Fitting an antibody to the helices of KhpB

How does an antibody hold a helical surface where greasy side chains sit among charged ones? It has to bury the hydrocarbon while leaving each polar group a partner or access to water. That is the problem posed by the KH domain of KhpB, an RNA-binding protein from Streptococcus pneumoniae.

The target sequence is: EQVATEVMAYVQTIIDDMDVEATLSNDYNRRSINLQIDTNEPGRIIGYHGKVLKALQLLAQNYLYNRYSRTFYVTINV

The starting binder is an antibody Fv: VH: QVQLKESGPGLVAPSQSLSITCTVSGFPLANYAINWVRQPPGKGLEWLGMIILEDFTAYNSALKSRLSISKDNSKSQVFLKMNSLHTDDTARYYCARFVVFGMDYWGQGTTLTVSS VL: DIQMTQSPASLSASVGETVTITCRASGNIKNRLAWYQQKQGKSPQLLVYYADTLADGVPSRFSGSGSGTQYSLKINSLQPEDFGSYYCQHGSIFSQTFGGGTKLEIK

The two are predicted to dock like this:
């Protein structure tokens, strides 16, 4: 739970830097974390051919890997 | 262990192009963002650009027209190309791994001298 | 673009003293700030990330603090190995910006 909340806050920080209004929510099962991004501007979060979303996914996964000794997985949905 | 190593030409004439290769080991390049940073002699650090995905790059706006960053994940290599070199481009060039808004591992750097 | 103003540009202090280096951002960077130490002839080394989190292996005499637009690196009880240059860095997925640096000389 705390891990899911922390990675969600990290991703929110990145989205705020993009000047996109978005609401994030999470759910989790064991070590799998799902982040849901709700926004009126989904194209800005997804990007051309999904490349922005893929970059967010990479950064969020790296956050988890470097902050926790046990492996957690994150998936980001829009 | 995590390592990054830059290799480049050392000496280049003005108006020519620079190519520097960053070879990484100890981590899968595909899963990490890599930055390029330079430091002119006796001066501070200047960010050049970053590559997160093969098609997701960002560049220092003042240098963007002259820079290109690419990578080959299968070879664990990141490439920096800079065109139209000036003597002011003389510097030590570093690649560094980016994690949690910081650069946790840096290469040794490679020196580029731009001189006729 | 966020501008980072680092101060002081240079600093002399004695072993055992406490020093503080500051960085001011032109806008709220929400703790997206790192600190680096660079010893002469060496690559920079990460000291602090996310404003106040020490990197692995960094002595506890180093600490980062701040929020919004104002951030500081404090070094308690300076040691001979602490001399060198220090840089702050703000980063996002679209750009990174370094401060101008602080050269720390120990007397």
């Amino acid at each position: 739970e705390q891990v899911a909340t922390e990675v969600m806050a990290y991703v929110q920080t990145i989205i705020d830097d993009m000047d996109v209004e978005a609401t994030l929510s999470n759910d989790y099962n064991r070590r799998s974390i799902n982040l849901q991004i709700d926004t009126n501007e989904p194209g800005r979060i997804i990007g051309y051919h999904g490349k922005v979303l893929k970059a967010l996914q990479l950064l969020a996964q790296n956050y988890l890997y470097n902050r926790y000794s046990r492996t957690f997985y994150v998936t980001i949905n829009v | 262990q995590v390592q990054l190593k830059e290799s480049g030409p050392g000496l280049v004439a003005p108006s020519q192009s620079l190519s520097i290769t960053c070879t990484v080991s100890g981590f899968p390049l595909a899963n990490y963002a890599i930055n390029w940073v330079r430091q002119p002699p006796g001066k501070g650090l200047e960010w050049l650009g970053m590559i997160i995905l093969e098609d997701f790059t960002a560049y220092n706006s003042a240098l963007k027209s002259r820079l290109s960053i690419s990578k080959d994940n299968s070879k664990s290599q990141v490439f920096l190309k800079m065109n139209s070199l000036h003597t002011d481009d003389t510097a030590r060039y570093y690649c560094a791994r980016f994690v949690v808004f910081g650069m946790d591992y840096w290469g040794q750097g490679t020196t580029l001298t731009v001189s006729s | 673009d966020i501008q980072m103003t680092q101060s002081p540009a240079s600093l002399s202090a004695s072993v055992g003293e406490t020093v503080t280096i500051t960085c001011r951002a032109s806008g709220n960077i929400k703790n997206r700030l790192a600190w680096y130490q660079q010893k002469q002839g060496k690559s920079p080394q990460l000291l602090v990330y996310y404003a106040d989190t020490l990197a692995d292996g960094v002595p506890s005499r180093f600490s980062g603090s701040g929020s919004g637009t104002q951030y500081s690196l404090k070094i308690n009880s300076l040691q001979p190995e602490d001399f060198g240059s220090y840089y702050c860095q703000h980063g996002s997925i679209f750009s990174q910006t370094f401060g101008g640096g602080t050269k720390l000389e120990i007397k």

Binder residues always carry HC (heavy chain) or LC (light chain), and residues without a prefix are the target's. Numbering runs sequentially along each chain. All structures and binding outcomes here are predictions, with no experiment behind them.

At the outset, HC CDR-H2 lies along K51 to L58, while HC CDR-H3 reaches Y10, I14 and the stretch from L59 to N66. The LC covers T13 to M18, including the acidic pair D16 and D17. Each variant is built on the running best and compared with it.

1. Does LC T53L improve affinity for the target? Yes, predicted affinity improves. The threonine in CDR-L2 has no steady contact, whereas leucine reaches R67, probably using the hydrocarbon stretch of the arginine as a packing surface. LC Y49 also gains a hydrogen bond to N66, although HC F98 leaves L59 and LC R32 no longer rests against T13. This variant becomes the running best.

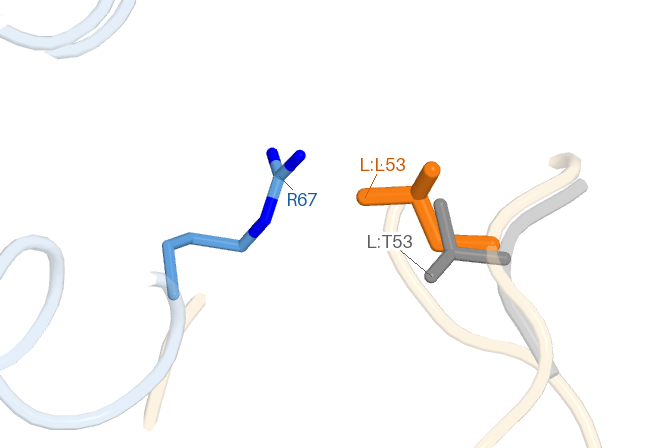
LC T53L beside R67, with the old side chain in gray, the new one in orange and the target in blue. The close-ups each come from a single predicted structure, whose polar contacts are dashed; some don't hold up in repeat predictions, and the text doesn't count them.

2. What's the verdict on HC N31Q with LC R32Q? Favorable: binding is predicted to be stronger. In CDR-H1, HC Q31 keeps the backbone hydrogen bond to N62. In CDR-L1, the arginine's salt bridge to D17 and hydrogen bond to the T13 backbone give way to a glutamine that hydrogen-bonds to D17 and leans on T13. LC K30 switches its salt bridge from D16 to D17, so that acid still has a positive partner. Neither mutation can be credited alone, and both carry forward.

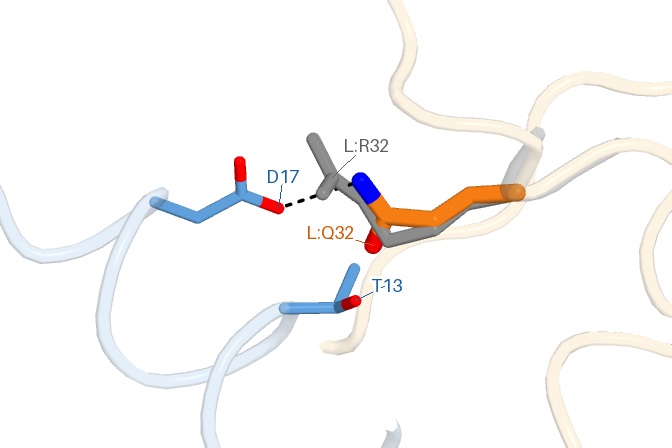
LC R32Q with T13 and D17.

3. How does predicted affinity change with HC L53K? It falls sharply. This CDR-H2 leucine lies against K54, A55 and L58, and lysine keeps K54 and L58 but loses A55. Bringing a positive charge to a largely nonpolar contact, next to the target's own lysine, is the likely cost.

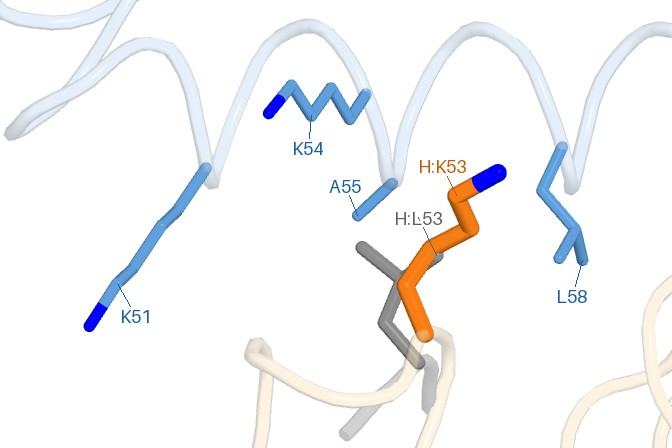
HC L53K among K51, K54, A55 and L58.

4. Do HC Y32R and HC V99I together improve affinity? No, predicted affinity is steady. Arginine in CDR-H1 meets N62 as the tyrosine does, and isoleucine in CDR-H3 meets N66 as the valine does. With the same partners retained, the pair looks like an even exchange, and the running best stays.

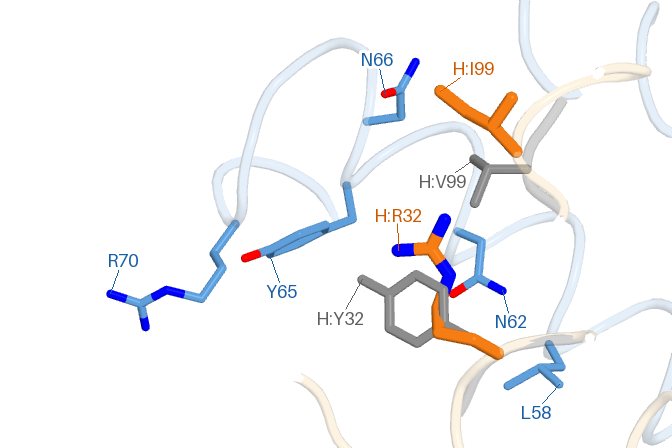
HC Y32R and HC V99I near N62, Y65 and N66.

5. What's the binding verdict on LC Y49P? Unfavorable: the prediction is much weaker binding. This framework tyrosine hydrogen-bonds to N66, while proline makes no lasting contact. Proline also removes a backbone NH and may distort the approach to CDR-L2, so the damage could extend beyond the missing bond.

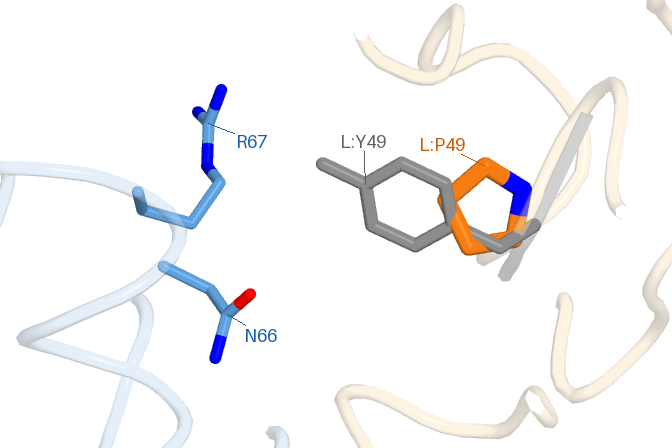
LC Y49P with N66 and R67.

6. What happens to predicted affinity with HC F101Y and LC Y50S? It drops steeply. The CDR-H3 phenylalanine covers Y10, T13 and I14, whereas tyrosine keeps Y10 and hydrogen-bonds to T13 but loses I14. In CDR-L2, serine gives up the tyrosine's contacts with Y10 and Y63. A new hydrogen bond apparently cannot pay for the lost packing, though the blame cannot be divided between the mutations.

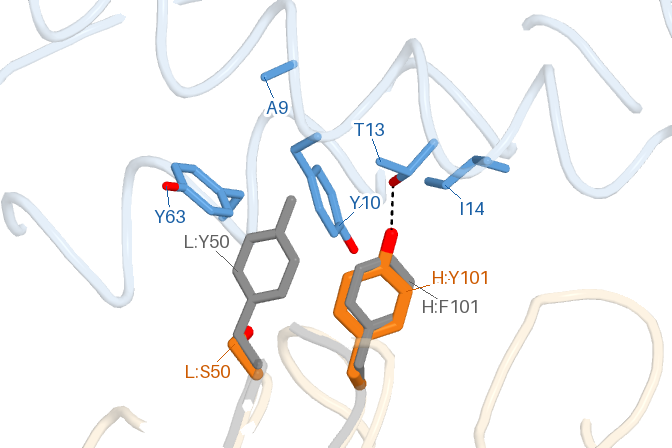
HC F101Y and LC Y50S around Y10, T13, I14 and Y63.

7. Does HC I52T strengthen binding? No, predicted affinity drops a long way. The CDR-H2 isoleucine sits on a hydrophobic patch formed by A55, L58 and L59. Threonine is smaller and more polar, which plausibly suits that patch poorly. The variant has no reliably modelled binding position, so its contacts are unknown.

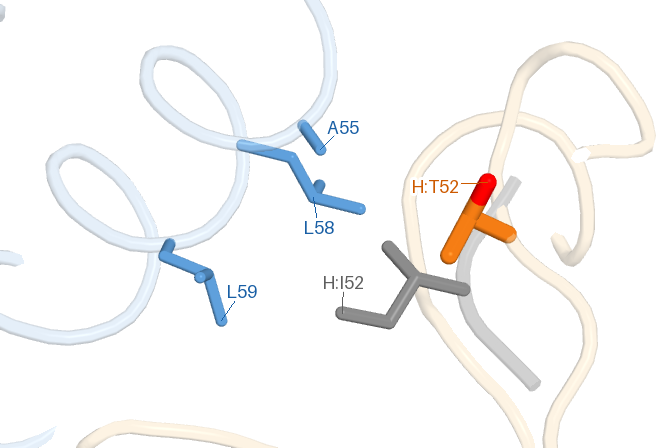
HC I52T with A55, L58 and L59.

8. What's the verdict on HC F101H with LC F94H? Unfavorable: computed binding is far weaker. HC H101 holds Y10 but lets go of T13 and I14, and in CDR-L3, LC H94 holds M18 but lets go of D17. Histidine's smaller, more polar ring seems a poor substitute for phenylalanine at one or both sites.

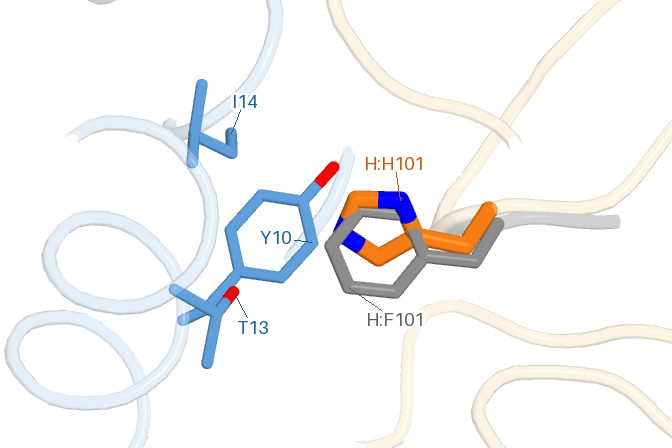
HC F101H with Y10, T13 and I14.

9. How does predicted affinity respond to LC F94I? It falls. Phenylalanine spans D17 and M18, while isoleucine touches only D17, and neighboring LC I93 loses L59. Being hydrophobic is apparently not enough here, perhaps because it takes the ring's breadth and reach to cover the methionine.

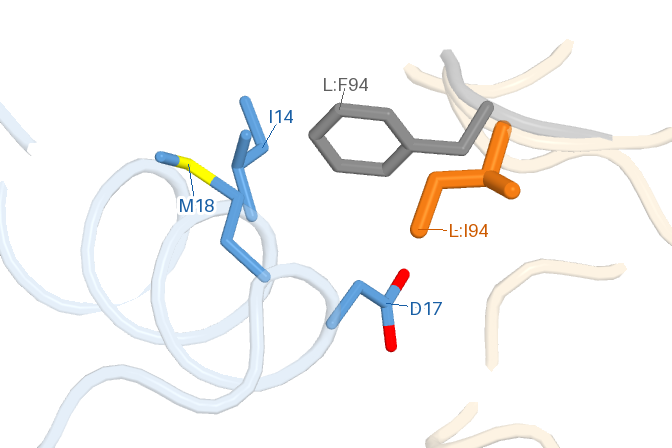
LC F94I near I14, D17 and M18.

10. Does HC L53R improve affinity? No, predicted affinity drops heavily. Arginine still touches K54 and L58, but it loses A55 and places its positive charge close to that of K54. Together with the lysine result, this suggests that the position favors a neutral side chain able to cover A55.

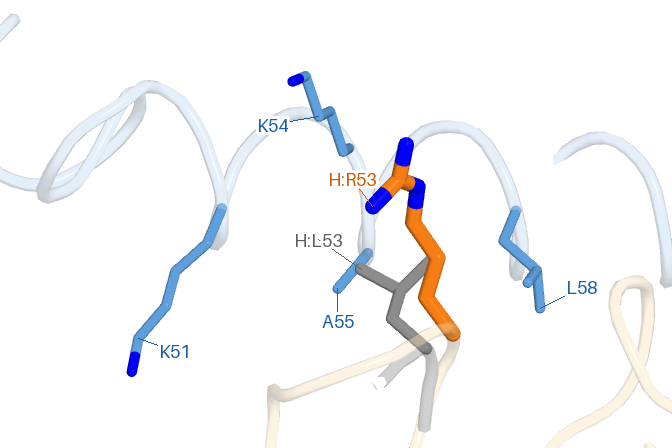
HC L53R among K51, K54, A55 and L58.

11. What's the binding verdict on LC I93V? Favorable: the model predicts stronger binding. Valine in CDR-L3 is one carbon smaller, yet keeps both I14 and L59. Around it, LC F94 gains I14, LC S92 hydrogen-bonds to D17, and HC F98 returns to L59. The trim may let these neighbors settle closer, and the variant becomes the running best.

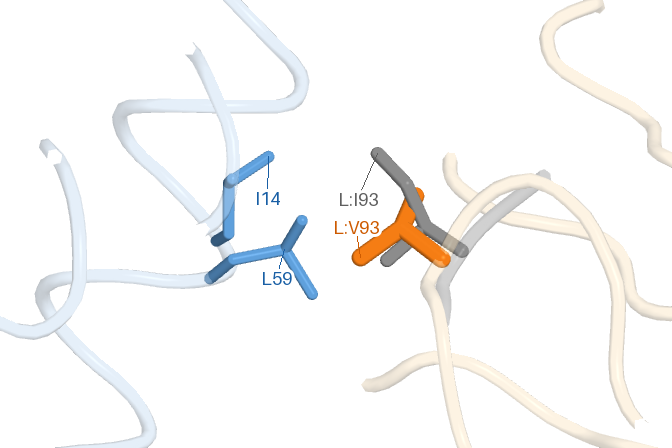
LC I93V with I14 and L59.

12. What does LC F94P do to predicted affinity? It lowers it greatly. The phenylalanine now covers I14, D17 and M18, of which proline retains only D17. As with isoleucine, losing the ring leaves M18 without this contact, and proline may additionally constrain the loop.

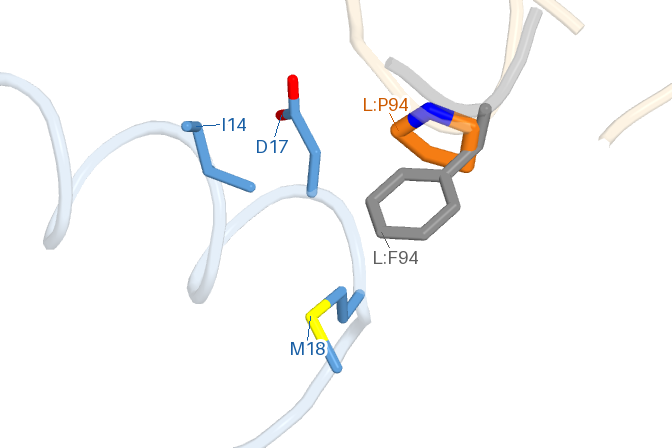
LC F94P near I14, D17 and M18.

13. Is affinity any better with LC K30D? No, it is predicted to be much worse. The CDR-L1 lysine lies against D16 and forms a salt bridge with D17. Aspartate touches T13, but forfeits the bridge and sets a negative charge near D16. Repulsion in place of attraction is the natural reading.

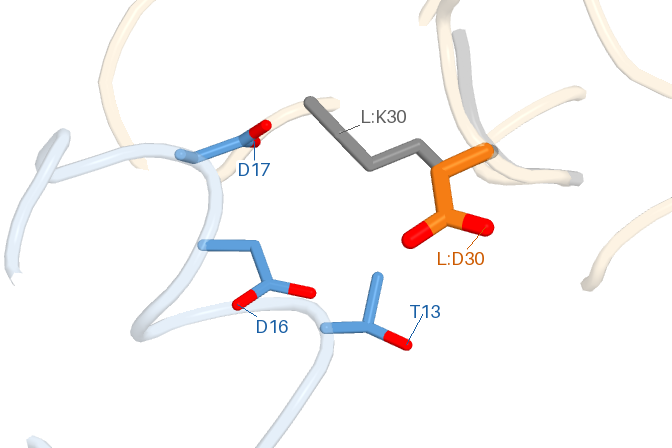
LC K30D with T13, D16 and D17.

14. What's the verdict on HC V99I alone? Indifferent: no real change is predicted. Valine rests against N62 and N66, while isoleucine only grazes Y10 and N66. The extra carbon seems to buy nothing, in line with the earlier paired variant, so valine stays.

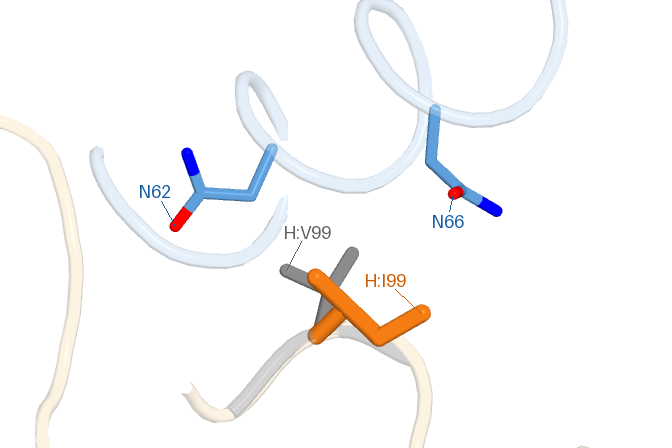
HC V99I with N62 and N66.

15. How does predicted affinity change with LC Q32Y? It falls a long way. Glutamine touches T13 and hydrogen-bonds to D17, whereas tyrosine directs both its packing and its hydrogen bond to T13. LC K30 also shifts its salt bridge from D17 to D16, and HC F101 loses T13. The bulky ring probably disrupts the arrangement around D17, costing that acid both of its CDR-L1 partners.

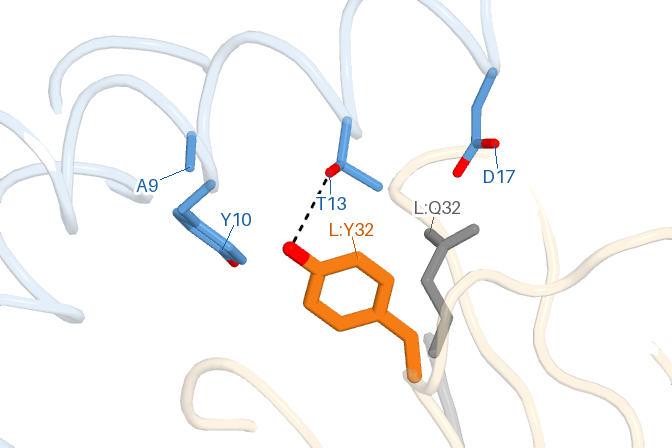
LC Q32Y with Y10, T13 and D17.

16. Does HC I52W improve affinity? No, predicted affinity plunges. The complex cannot be modelled with confidence, so there are no new contacts to compare with the isoleucine's hold on A55, L58 and L59. Tryptophan may simply be too large. Taken with threonine, it suggests that this position needs both the right size and a nonpolar character.

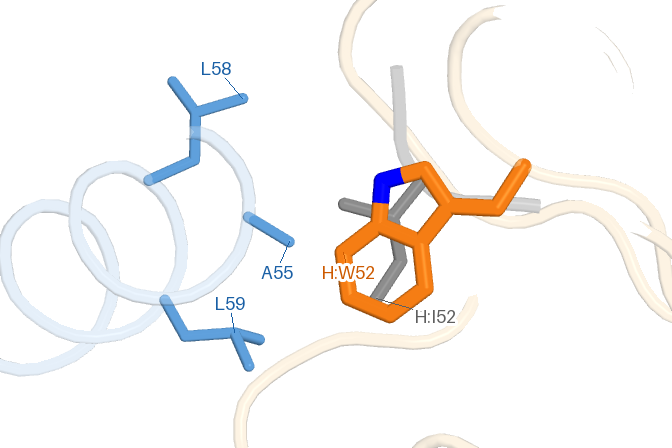
HC I52W with A55, L58 and L59.

17. What's the binding verdict on HC Y32S? Indifferent: predicted binding is about the same. Tyrosine leans on N62, while serine only brushes L58 and N62, and contacts from HC F98 to L59 and HC V99 to N62 disappear. These losses do not explain the steady outcome. With arginine also tolerated in the earlier pair, the ring looks dispensable, but the running best keeps it.

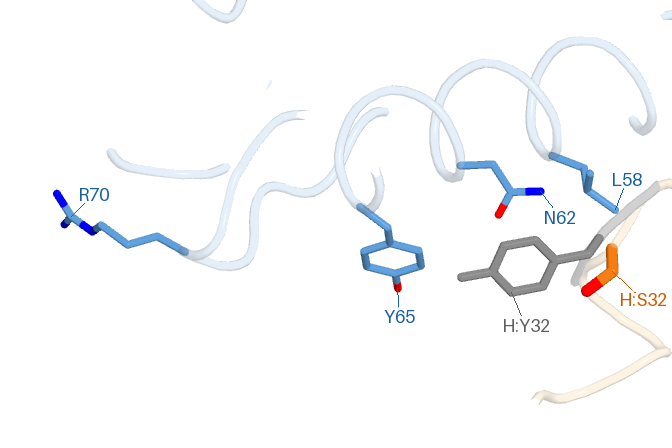
HC Y32S near L58, N62 and Y65.

18. What happens to predicted affinity with LC N31D and LC A55K? It holds steady. Neither the CDR-L1 position nor the CDR-L2 position contacts the target consistently, before or after. The new charges probably sit too far away to matter, and they are not carried forward.

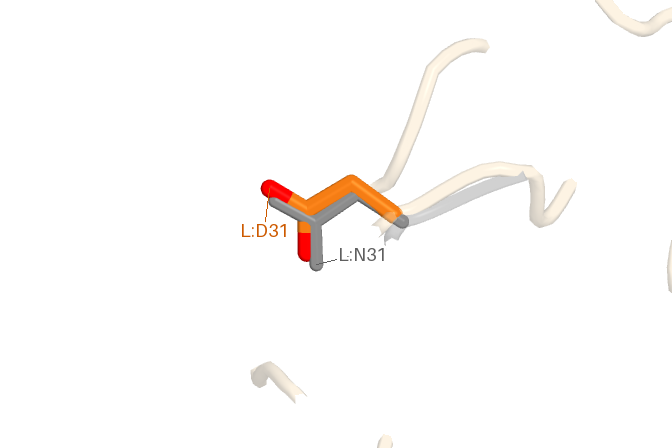
LC N31D, with no target residue close enough to be drawn.

The best design overall is variant 11, which combines HC N31Q with LC R32Q, LC T53L and LC I93V. It is predicted to bind far better than the starting antibody, with a confidently modelled interface.

Its sequence is: VH: QVQLKESGPGLVAPSQSLSITCTVSGFPLAQYAINWVRQPPGKGLEWLGMIILEDFTAYNSALKSRLSISKDNSKSQVFLKMNSLHTDDTARYYCARFVVFGMDYWGQGTTLTVSS VL: DIQMTQSPASLSASVGETVTITCRASGNIKNQLAWYQQKQGKSPQLLVYYADLLADGVPSRFSGSGSGTQYSLKINSLQPEDFGSYYCQHGSVFSQTFGGGTKLEIK

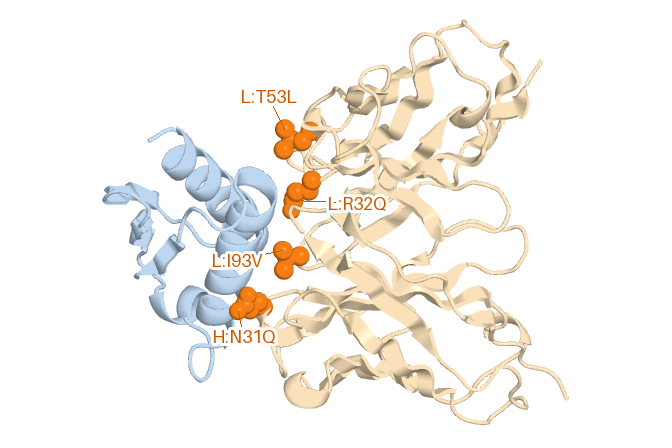
The final complex, with the target in pale blue, the binder in pale orange and the side chains that differ from the start as orange spheres.

So what does this target want? The predictions favor closely fitted hydrophobic side chains across its helices. Medium-sized aliphatics at HC I52 and HC L53 cover A55 and its neighbors, compact LC V93 bridges I14 and L59, and LC L53 reaches R67. An aromatic ring is favored at LC F94, over I14, D17 and M18. HC F101 and LC Y50 also look worth keeping around Y10, though they are only ever changed alongside another mutation.

At the polar edges, the predictions favor a positive charge at LC K30 and a slim hydrogen-bonding side chain at LC Q32, both serving D17, with LC Y49 bonding to N66. HC positions 32 and 99 appear more forgiving. They argue against positive charge beside K54, negative charge beside D16 and D17, a bulky ring at LC 32, a small polar or very large residue at HC 52, and proline at LC 49 or LC 94.